Target, the protein with UniProt accession Q9YH85: ASCIVSGYGHYLTFDGFSFDFQSSCALVLCTTIHGACERSDTFPTFTVTVTAKNEDRDTSLACVVKQVEVEVFNYYIVIHRAYKYTVMINNERLYLPLKLGQGKVNIFAFGFHIVVETDFGLKVVYDWKTFLSVTIPRSFQNLTYGLCGRYNGNPDDDLVAAGGTPRFGVTDFVQSWAKRDTFCR

Starting antibody Fv, with heavy (H:) and light (L:) chains each numbered sequentially: VH: QVQLVQSGAEVKKPGSSVKVSCKASGYTFSSYFMSWVRQAPGQGLEWIGAIIPEFGYANYNAKFQGRVTITVDKSTTTAYMELSSLRSEDTAVYFCARESGRSYSWGMDVWGQGTTVTVSS VL: DIQMTQSPSSLSASVGDRVTITCKASQSIDSYVAWYQQKPGKAPKFLIYAASSLQSGVPDRFSGSGSGTDFTLTISSLQPEDFATYFCQQSYDSPYTFGQGTKLEIK

In silico complex, binder last:
Amino acid sequence: ASCIVSGYGHYLTFDGFSFDFQSSCALVLCTTIHGACERSDTFPTFTVTVTAKNEDRDTSLACVVKQVEVEVFNYYIVIHRAYKYTVMINNERLYLPLKLGQGKVNIFAFGFHIVVETDFGLKVVYDWKTFLSVTIPRSFQNLTYGLCGRYNGNPDDDLVAAGGTPRFGVTDFVQSWAKRDTFCR
Amino acid sequence: QVQLVQSGAEVKKPGSSVKVSCKASGYTFSSYFMSWVRQAPGQGLEWIGAIIPEFGYANYNAKFQGRVTITVDKSTTTAYMELSSLRSEDTAVYFCARESGRSYSWGMDVWGQGTTVTVSS
Amino acid sequence: DIQMTQSPSSLSASVGDRVTITCKASQSIDSYVAWYQQKPGKAPKFLIYAASSLQSGVPDRFSGSGSGTDFTLTISSLQPEDFATYFCQQSYDSPYTFGQGTKLEIK
């Protein structure tokens, strides 16, 4: 299944629920780490985080995807639109293509896009502008949280906040998945 | 074995629309982006847009935004490009082209044979 | 949009000659350049990707070089089948853009 972020702050969850929200916060799209419990020995753990930029002074185009972060295995991967076709891996800037851990993670250019793929089927595609997709295999059903929802075939429960509490509104839901160390609105 | 086969030549009147098909075979259709490129008589190549078949997401050259629609039918592994409000300057050969897949560098590695579209009154 | 400017627009050469075609980008595009060969009435043929890497099945008399803004395609010993039009193309940013083409003719 795939989760999509597109221009103007449009989100489509794994279960097909869509919503619009504009934020410059770093937001957790998809994570297998929830609360205090972590099952790293059973399934690979990962987190994908997106940061958008609101440009109030630009014409009507408000929202670009500024940065994508992928945490997987021992790697902290940062993809920033200002540094096309490079990535930060554990605080070191490297040029594409990259093969990490003997192919556990491959990072490469494909058309206008950067692709991050893992050996367990996580795939992140980003166009350096406004389009971001996260694809995960069916084995992650019911194992994911974040703005991309639960991946359980039920769009009605996709709005689960970071603390595990259902939320009634898109604003509270999105803000609950914002990373806590940013001055953002 | 990898092939892109396009629909036949078309003659159209100004103001009408044309829809060109591109049947793909010999590879996993959803794994590759598909571009459309045109070439007016005696002229260079001009990129129209591309589609990600897995998501049906299309990106367009701004020159054509509002007049072009690129779609796919995954069940028939066929891409389509429809251009509306045709003008005489839209007379060209229209190509579909597959973008290379898992290559660490990008290129359009397989091209259709081209479809001649003539717009005349 | 990133402009790709080819030179020359046309070129006359003899079999056996060494031919160089250049392509200049309006901004840095790293090595995201492809080169294509096109014969009349045919679709373009993919020759070079990543500025310098040969596509499978392309004779090794073709080579590419460059990084940043300046790129070249070289044919080291021209053969009769090499008379065609050549295009560079950037794949760094949308929209994809092509050079205007270089027509290589027999002298």

All structures and binding effects described here came from computation rather than measurement.

Step 1 applied H:A50G + L:V33L + L:A50Y, in CDR-H2, CDR-L1 and CDR-L2 respectively. The starting design could not be placed reliably on the target, so the old residues had no assignable contacts. Predicted binding was stronger, and the variant became the parent. It now had a defined pose, yet none of the new residues touched the target consistently. The contacts did not explain the gain, which may have come indirectly through loop shape.

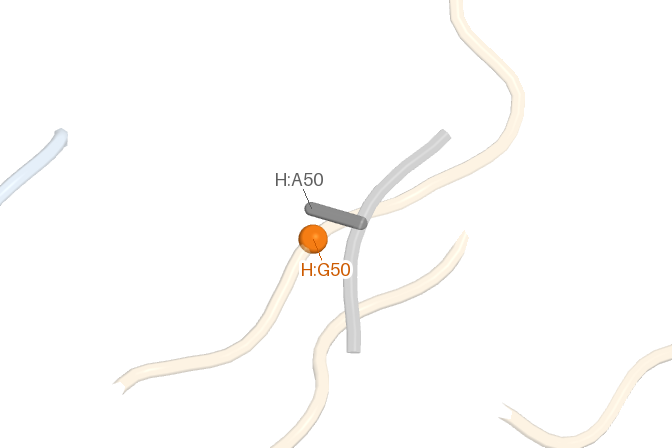
The site of H:A50G, with the old side chain gray and the new orange; target residues, blue in close-ups, are too distant to appear here. Here and below, any dashes link polar atoms that lie close in one sampled model; a bond that most other predictions lack is treated as absent in the text.

Step 2 combined H:F33S + H:F55W + H:N59V. In CDR-H1, H:Phe33 had rested against target Phe110, Gly111 and Phe112. In CDR-H2, H:Phe55 had lain against target Lys123 and Val125, and H:Asn59 against target Phe112. The variant underperformed badly in silico and was dropped. No dependable pose remained. Stripping a ring from an aromatic patch was a plausible cause, although the bulkier tryptophan or the branched valine could also have contributed.

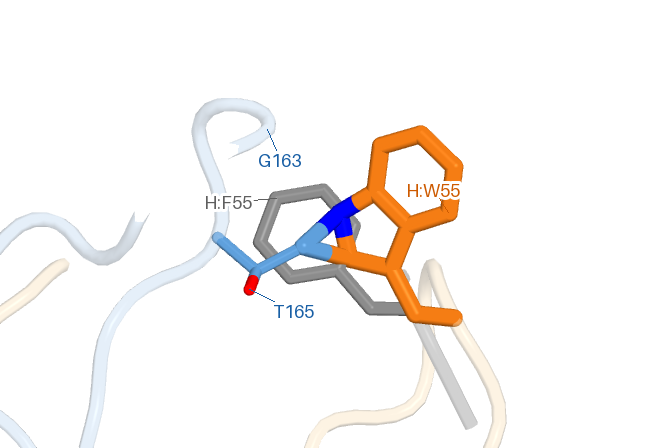
H:F55W with target Gly163 and Thr165, the parent overlaid on the variant's pose.

Step 3 made the single CDR-L3 edit L:S94N. The serine had contacted target Phe112 and formed a backbone hydrogen bond to target Lys129. Predicted binding was probably weaker, and the parent was kept. The variant could not be positioned with confidence, which left the asparagine's contacts and the reason for any loss unclear.

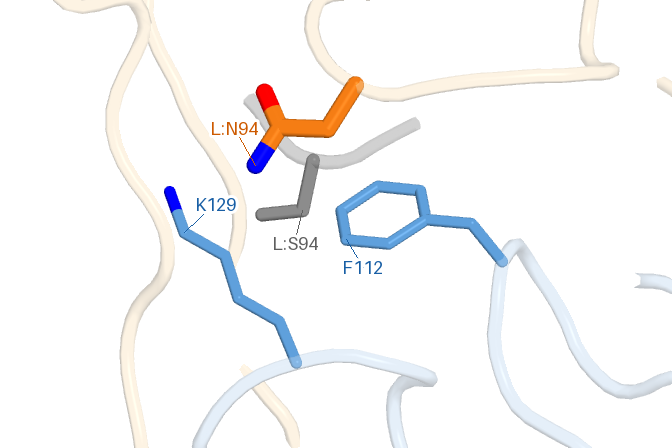
L:S94N with target Phe112 and Lys129.

Step 4 introduced H:A58T + H:S105P. H:Ala58 in CDR-H2 had made no lasting target contact, while H:Ser105 in CDR-H3 had only grazed target Tyr85 and Gly111. The pair was predicted to boost binding greatly and was carried forward. H:Thr58 stayed off the target, but H:Pro105 settled against target Tyr85. Nearby, H:Ser103 gained a backbone-to-backbone hydrogen bond with target Ala109, and H:Tyr104 loosened from target Pro97. H:Tyr57 shifted its packing from target Ser133 to His113. Proline restricts the backbone and sits well against aromatic rings, so it may have shaped CDR-H3 to pair with the target strand. Neither edit was tested alone, however.

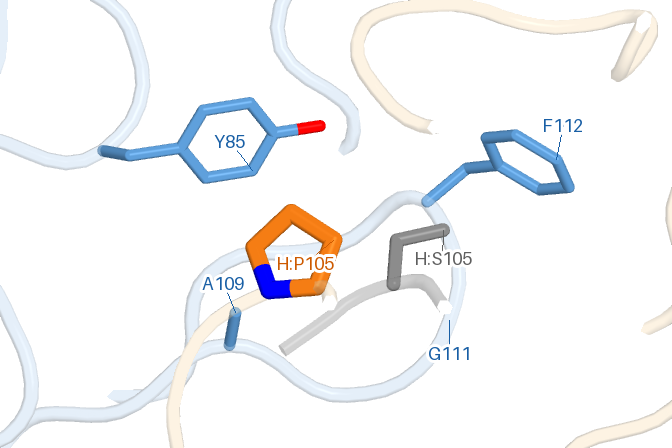
H:S105P with target Tyr85, Ala109, Gly111 and Phe112.

Step 5 tried H:W106Y + L:L33V, shrinking an aromatic residue in CDR-H3 and restoring the original valine in CDR-L1. Neither old residue had engaged the target steadily. The edits were predicted to be tolerated, with no clear gain, so the parent stood. The new residues also stayed clear of the target, which probably explained the indifference. A close approach between the negative charges of H:Glu54 and target Glu117 disappeared without evident benefit.

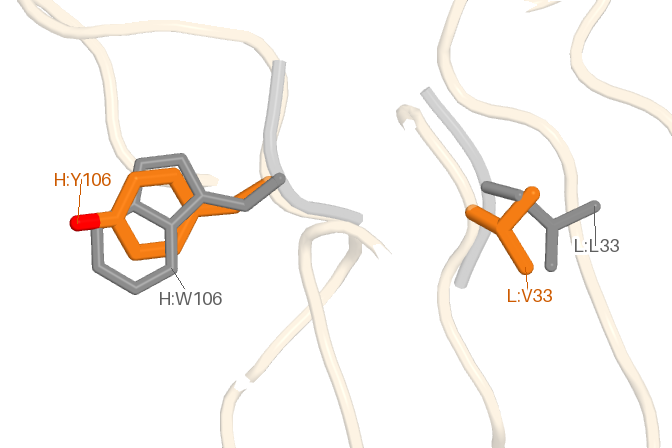
H:W106Y + L:L33V, with no target residue near enough to be drawn.

Step 6 was the reversion L:Y50A, which removed a CDR-L2 tyrosine that had no persistent target contact. Predicted binding was essentially unchanged, and the parent retained its tyrosine. Alanine made no steady contact either. Both light-chain edits from step 1 had thus proved dispensable in this background. That hinted at H:A50G as the source of the early gain, though it was never isolated.

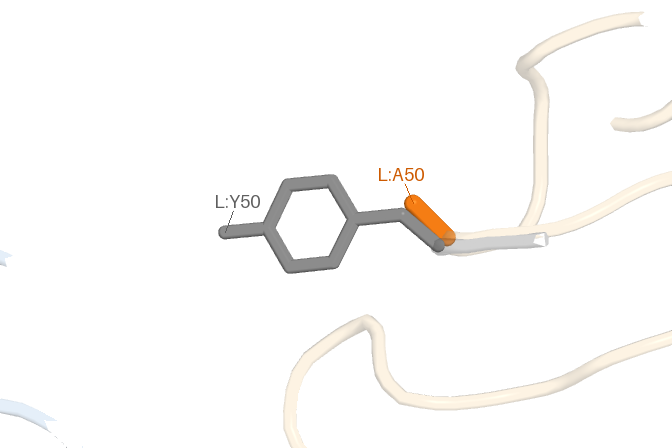
L:Y50A, with no target residue within drawing distance.

Step 7 paired H:S31D + H:W106L. H:Ser31 in CDR-H1 had brushed target Phe110, and H:Trp106 had no regular partner on the target. The variant performed on a par with the parent in silico and was not adopted. H:Asp31 touched target Phe110 just as lightly, H:Leu106 remained out of contact, and H:Tyr104 gained packing against target Leu96. Both edited positions seemed peripheral enough to accept a change of charge or size.

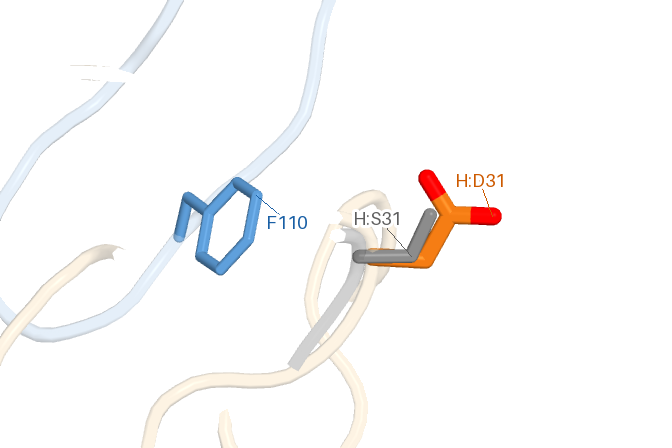
H:S31D with target Phe110.

Step 8 applied L:S94N again, now to the parent from step 4, in which the serine lay against target Phe112. The edit was predicted to be neutral and was not retained. Asparagine kept the same contact, suggesting that either small polar residue could serve. The probable penalty in step 3 may have reflected a less secure interface in the earlier parent.

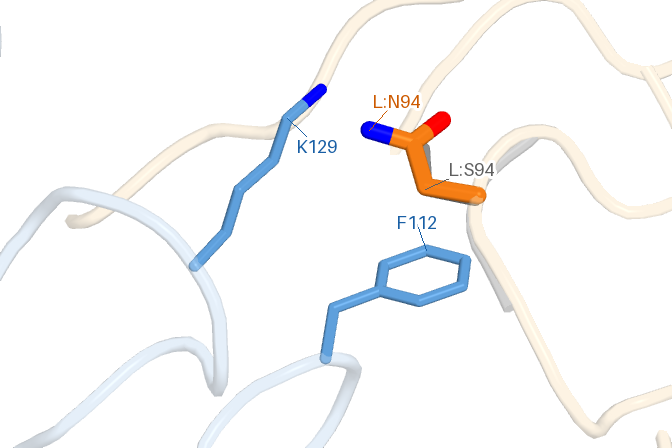
L:S94N alongside target Phe112 and Lys129.

Step 9 tested H:Y104L in CDR-H3, where the tyrosine had made only glancing contact with target Leu96, Pro97 and Ala109. This variant outperformed the parent in silico and replaced it. H:Leu104 nestled against target Tyr85, Leu96 and Pro97. As the only edit, it could be credited with the gain. A compact, branched aliphatic side chain probably fitted this hydrophobic loop surface more readily than a long, flat ring with a polar tip.

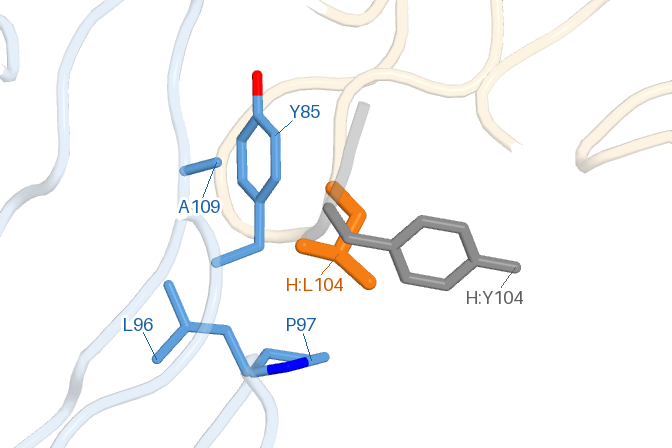
H:Y104L with target Tyr85, Leu96, Pro97 and Ala109.

Step 10 brought together H:F55L + H:S103T + H:L104Y. H:Phe55 had covered target Val115 and Val125, H:Ser103 had paired its backbone with that of target Ala109, and H:Leu104 had contacted target Tyr85, Leu96 and Pro97. The set was predicted to be severely damaging, and the parent stayed. H:Leu55 reached target Val125 but no longer Val115, while H:Thr103 preserved the backbone bond. H:Tyr104 kept the leucine's partners and added a hydrogen bond to the backbone of target Leu96.

Elsewhere, H:Phe33 lost its packing on target Phe110, H:Arg102 lost its backbone bond to target Ala109, and H:Tyr57 moved from target His113 to Ser133. L:Ser94 regained a backbone bond to target Lys129. The smaller residue at H:55, or the accommodation of tyrosine at H:104, may have displaced the binder at a cost that the new hydrogen bonds did not repay.

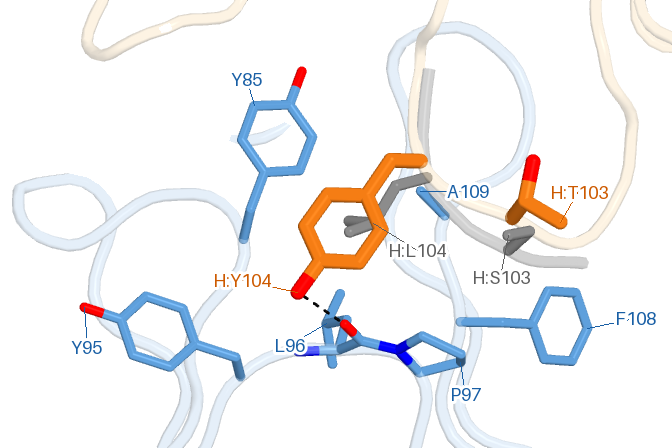
H:S103T + H:L104Y with target Tyr85, Tyr95, Leu96, Pro97, Phe108 and Ala109.

Step 11 made H:S103T + L:S91L. H:Ser103 had held its backbone bond to target Ala109, and L:Ser91 in CDR-L3 had just reached target Tyr85. Predicted binding was far weaker, so the edits were discarded. The variant had no trustworthy pose from which to read contacts. Because threonine had been compatible with the backbone bond in step 10, crowding by the larger L:Leu91 was the likelier explanation, though unproven.

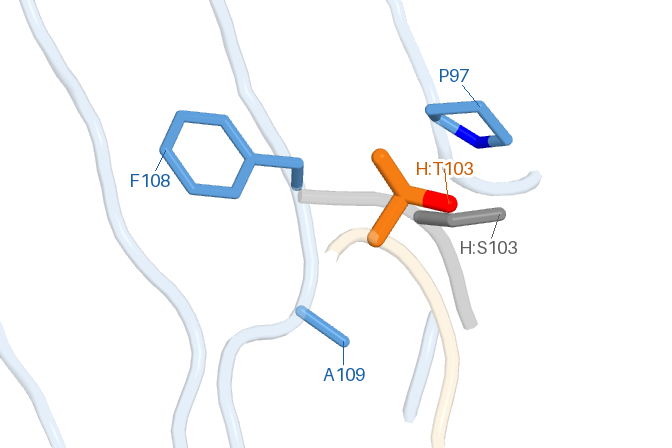
H:S103T with target Pro97, Phe108 and Ala109.

Step 12 examined H:S103T + H:L104Y + L:S91L. In the parent, H:Ser103 had bonded to target Ala109, H:Leu104 had sat against target Tyr85, Leu96 and Pro97, and L:Ser91 had skimmed that same Tyr85. The combination was predicted to diminish binding sharply and was set aside. Again no reliable placement emerged. Tyrosine at H:104 evidently did not rescue the pair from step 11.

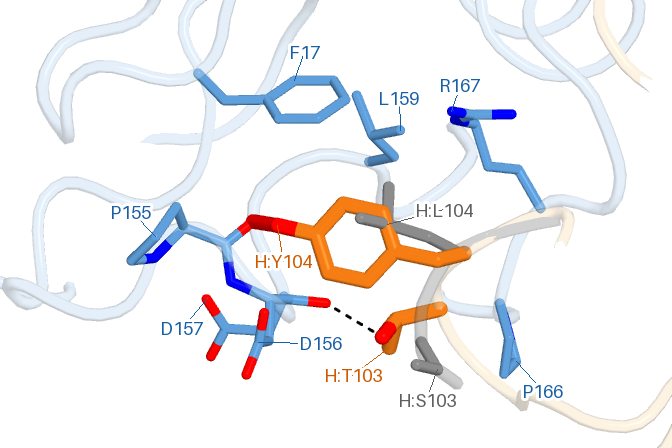
H:S103T + H:L104Y with target Phe17, Pro155, Asp156, Asp157, Leu159, Pro166 and Arg167, the parent overlaid on the variant's pose.

Step 13 used H:S103T + H:L104Y + L:S94N. The old heavy-chain residues had engaged target Ala109 and the Tyr85, Leu96 and Pro97 patch as before, and L:Ser94 had leaned on target Phe112. The variant underperformed in silico, leaving the parent in place. H:Thr103 and L:Asn94 kept their predecessors' contacts, but H:Tyr104 only grazed target Leu96, Pro97 and Ala109. H:Tyr57 came away from target His113, H:Arg102 came away from target Phe110, and L:Asp93 lost its salt bridge to target Lys129. Undoing step 9 could have accounted for the decline, so the threonine's own effect remained unresolved.

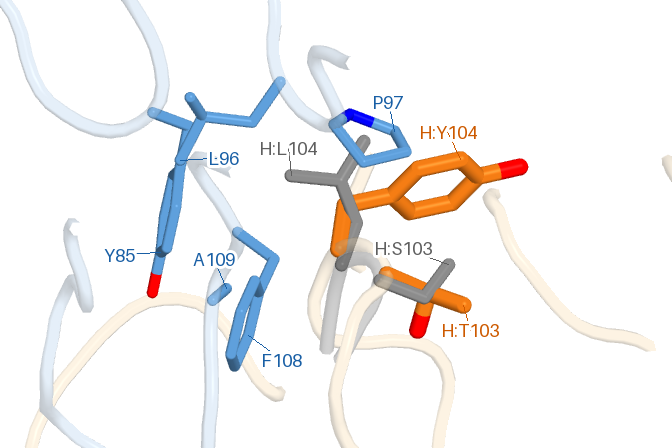
H:S103T + H:L104Y with target Tyr85, Leu96, Pro97, Phe108 and Ala109.

Step 14 introduced L:Y96M in CDR-L3, where the tyrosine had pressed against target Phe112. Predicted binding stayed about level, and the parent was kept. Methionine maintained that contact, and H:Pro53 gained one with target Phe110. Packing was lost between H:Phe55 and target Val125, H:Tyr57 and target His113, and H:Leu104 and target Pro97. A flexible hydrophobic side chain apparently could stand in for the ring, although the contacts did not explain why those losses cost so little.

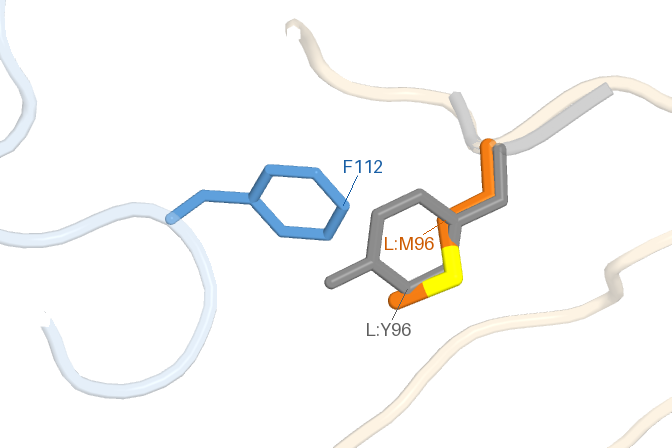
L:Y96M with target Phe112.

The best design overall was the parent from step 9, which carried H:A50G + H:A58T + H:Y104L + H:S105P + L:V33L + L:A50Y. It far outperformed the starting design in silico and had a confidently modelled interface.

Final sequence: VH: QVQLVQSGAEVKKPGSSVKVSCKASGYTFSSYFMSWVRQAPGQGLEWIGGIIPEFGYTNYNAKFQGRVTITVDKSTTTAYMELSSLRSEDTAVYFCARESGRSLPWGMDVWGQGTTVTVSS VL: DIQMTQSPSSLSASVGDRVTITCKASQSIDSYLAWYQQKPGKAPKFLIYYASSLQSGVPDRFSGSGSGTDFTLTISSLQPEDFATYFCQQSYDSPYTFGQGTKLEIK

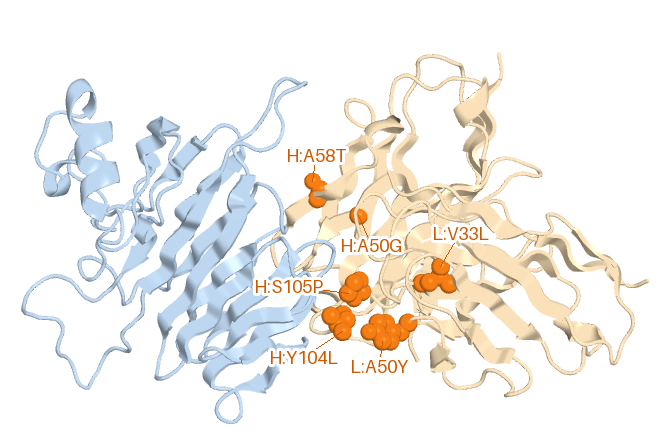
The whole final complex, with the target pale blue, the binder pale orange and the side chains that differ from the start as orange spheres.

The predictions favored a binder that surrounded target Phe110 and Phe112 with mostly aromatic and hydrophobic side chains. H:Phe33 spanned both, H:Ile52 met target Phe110 and His113, and H:Trp47, H:Asn59, L:Ser94 and L:Tyr96 gathered around target Phe112. Rings also covered the neighboring strands, with H:Phe55 on target Val115 and Val125, and H:Tyr57 on target His113, Val125 and Phe131 while hydrogen bonding to Ser133.

In CDR-H3, the favored arrangement paired the backbones of H:Arg102 and H:Ser103 with target Ala109 and put a compact aliphatic residue at H:104. Leucine there was the only gain traced to a single edit. H:Pro105, which arrived together with H:Thr58, joined L:Tyr32 and L:Tyr92 against target Tyr85. Complementary charges completed the modelled interface, with salt bridges from H:Arg102 to target Glu117, H:Glu54 to target Lys123, and L:Asp93 to target Lys84 and Lys129.

The predictions left room for the substitutions tried at H:31, H:106, L:33 and L:50, for methionine at L:96 and, after step 4, for asparagine at L:94. They disfavored tyrosine at H:104. They also disfavored combinations that replaced the phenylalanines at H:33 or H:55 or put leucine at L:91, although those edits were never tested singly. Threonine at H:103 appeared only in variants with weaker predicted binding, so serine remained the better-supported choice.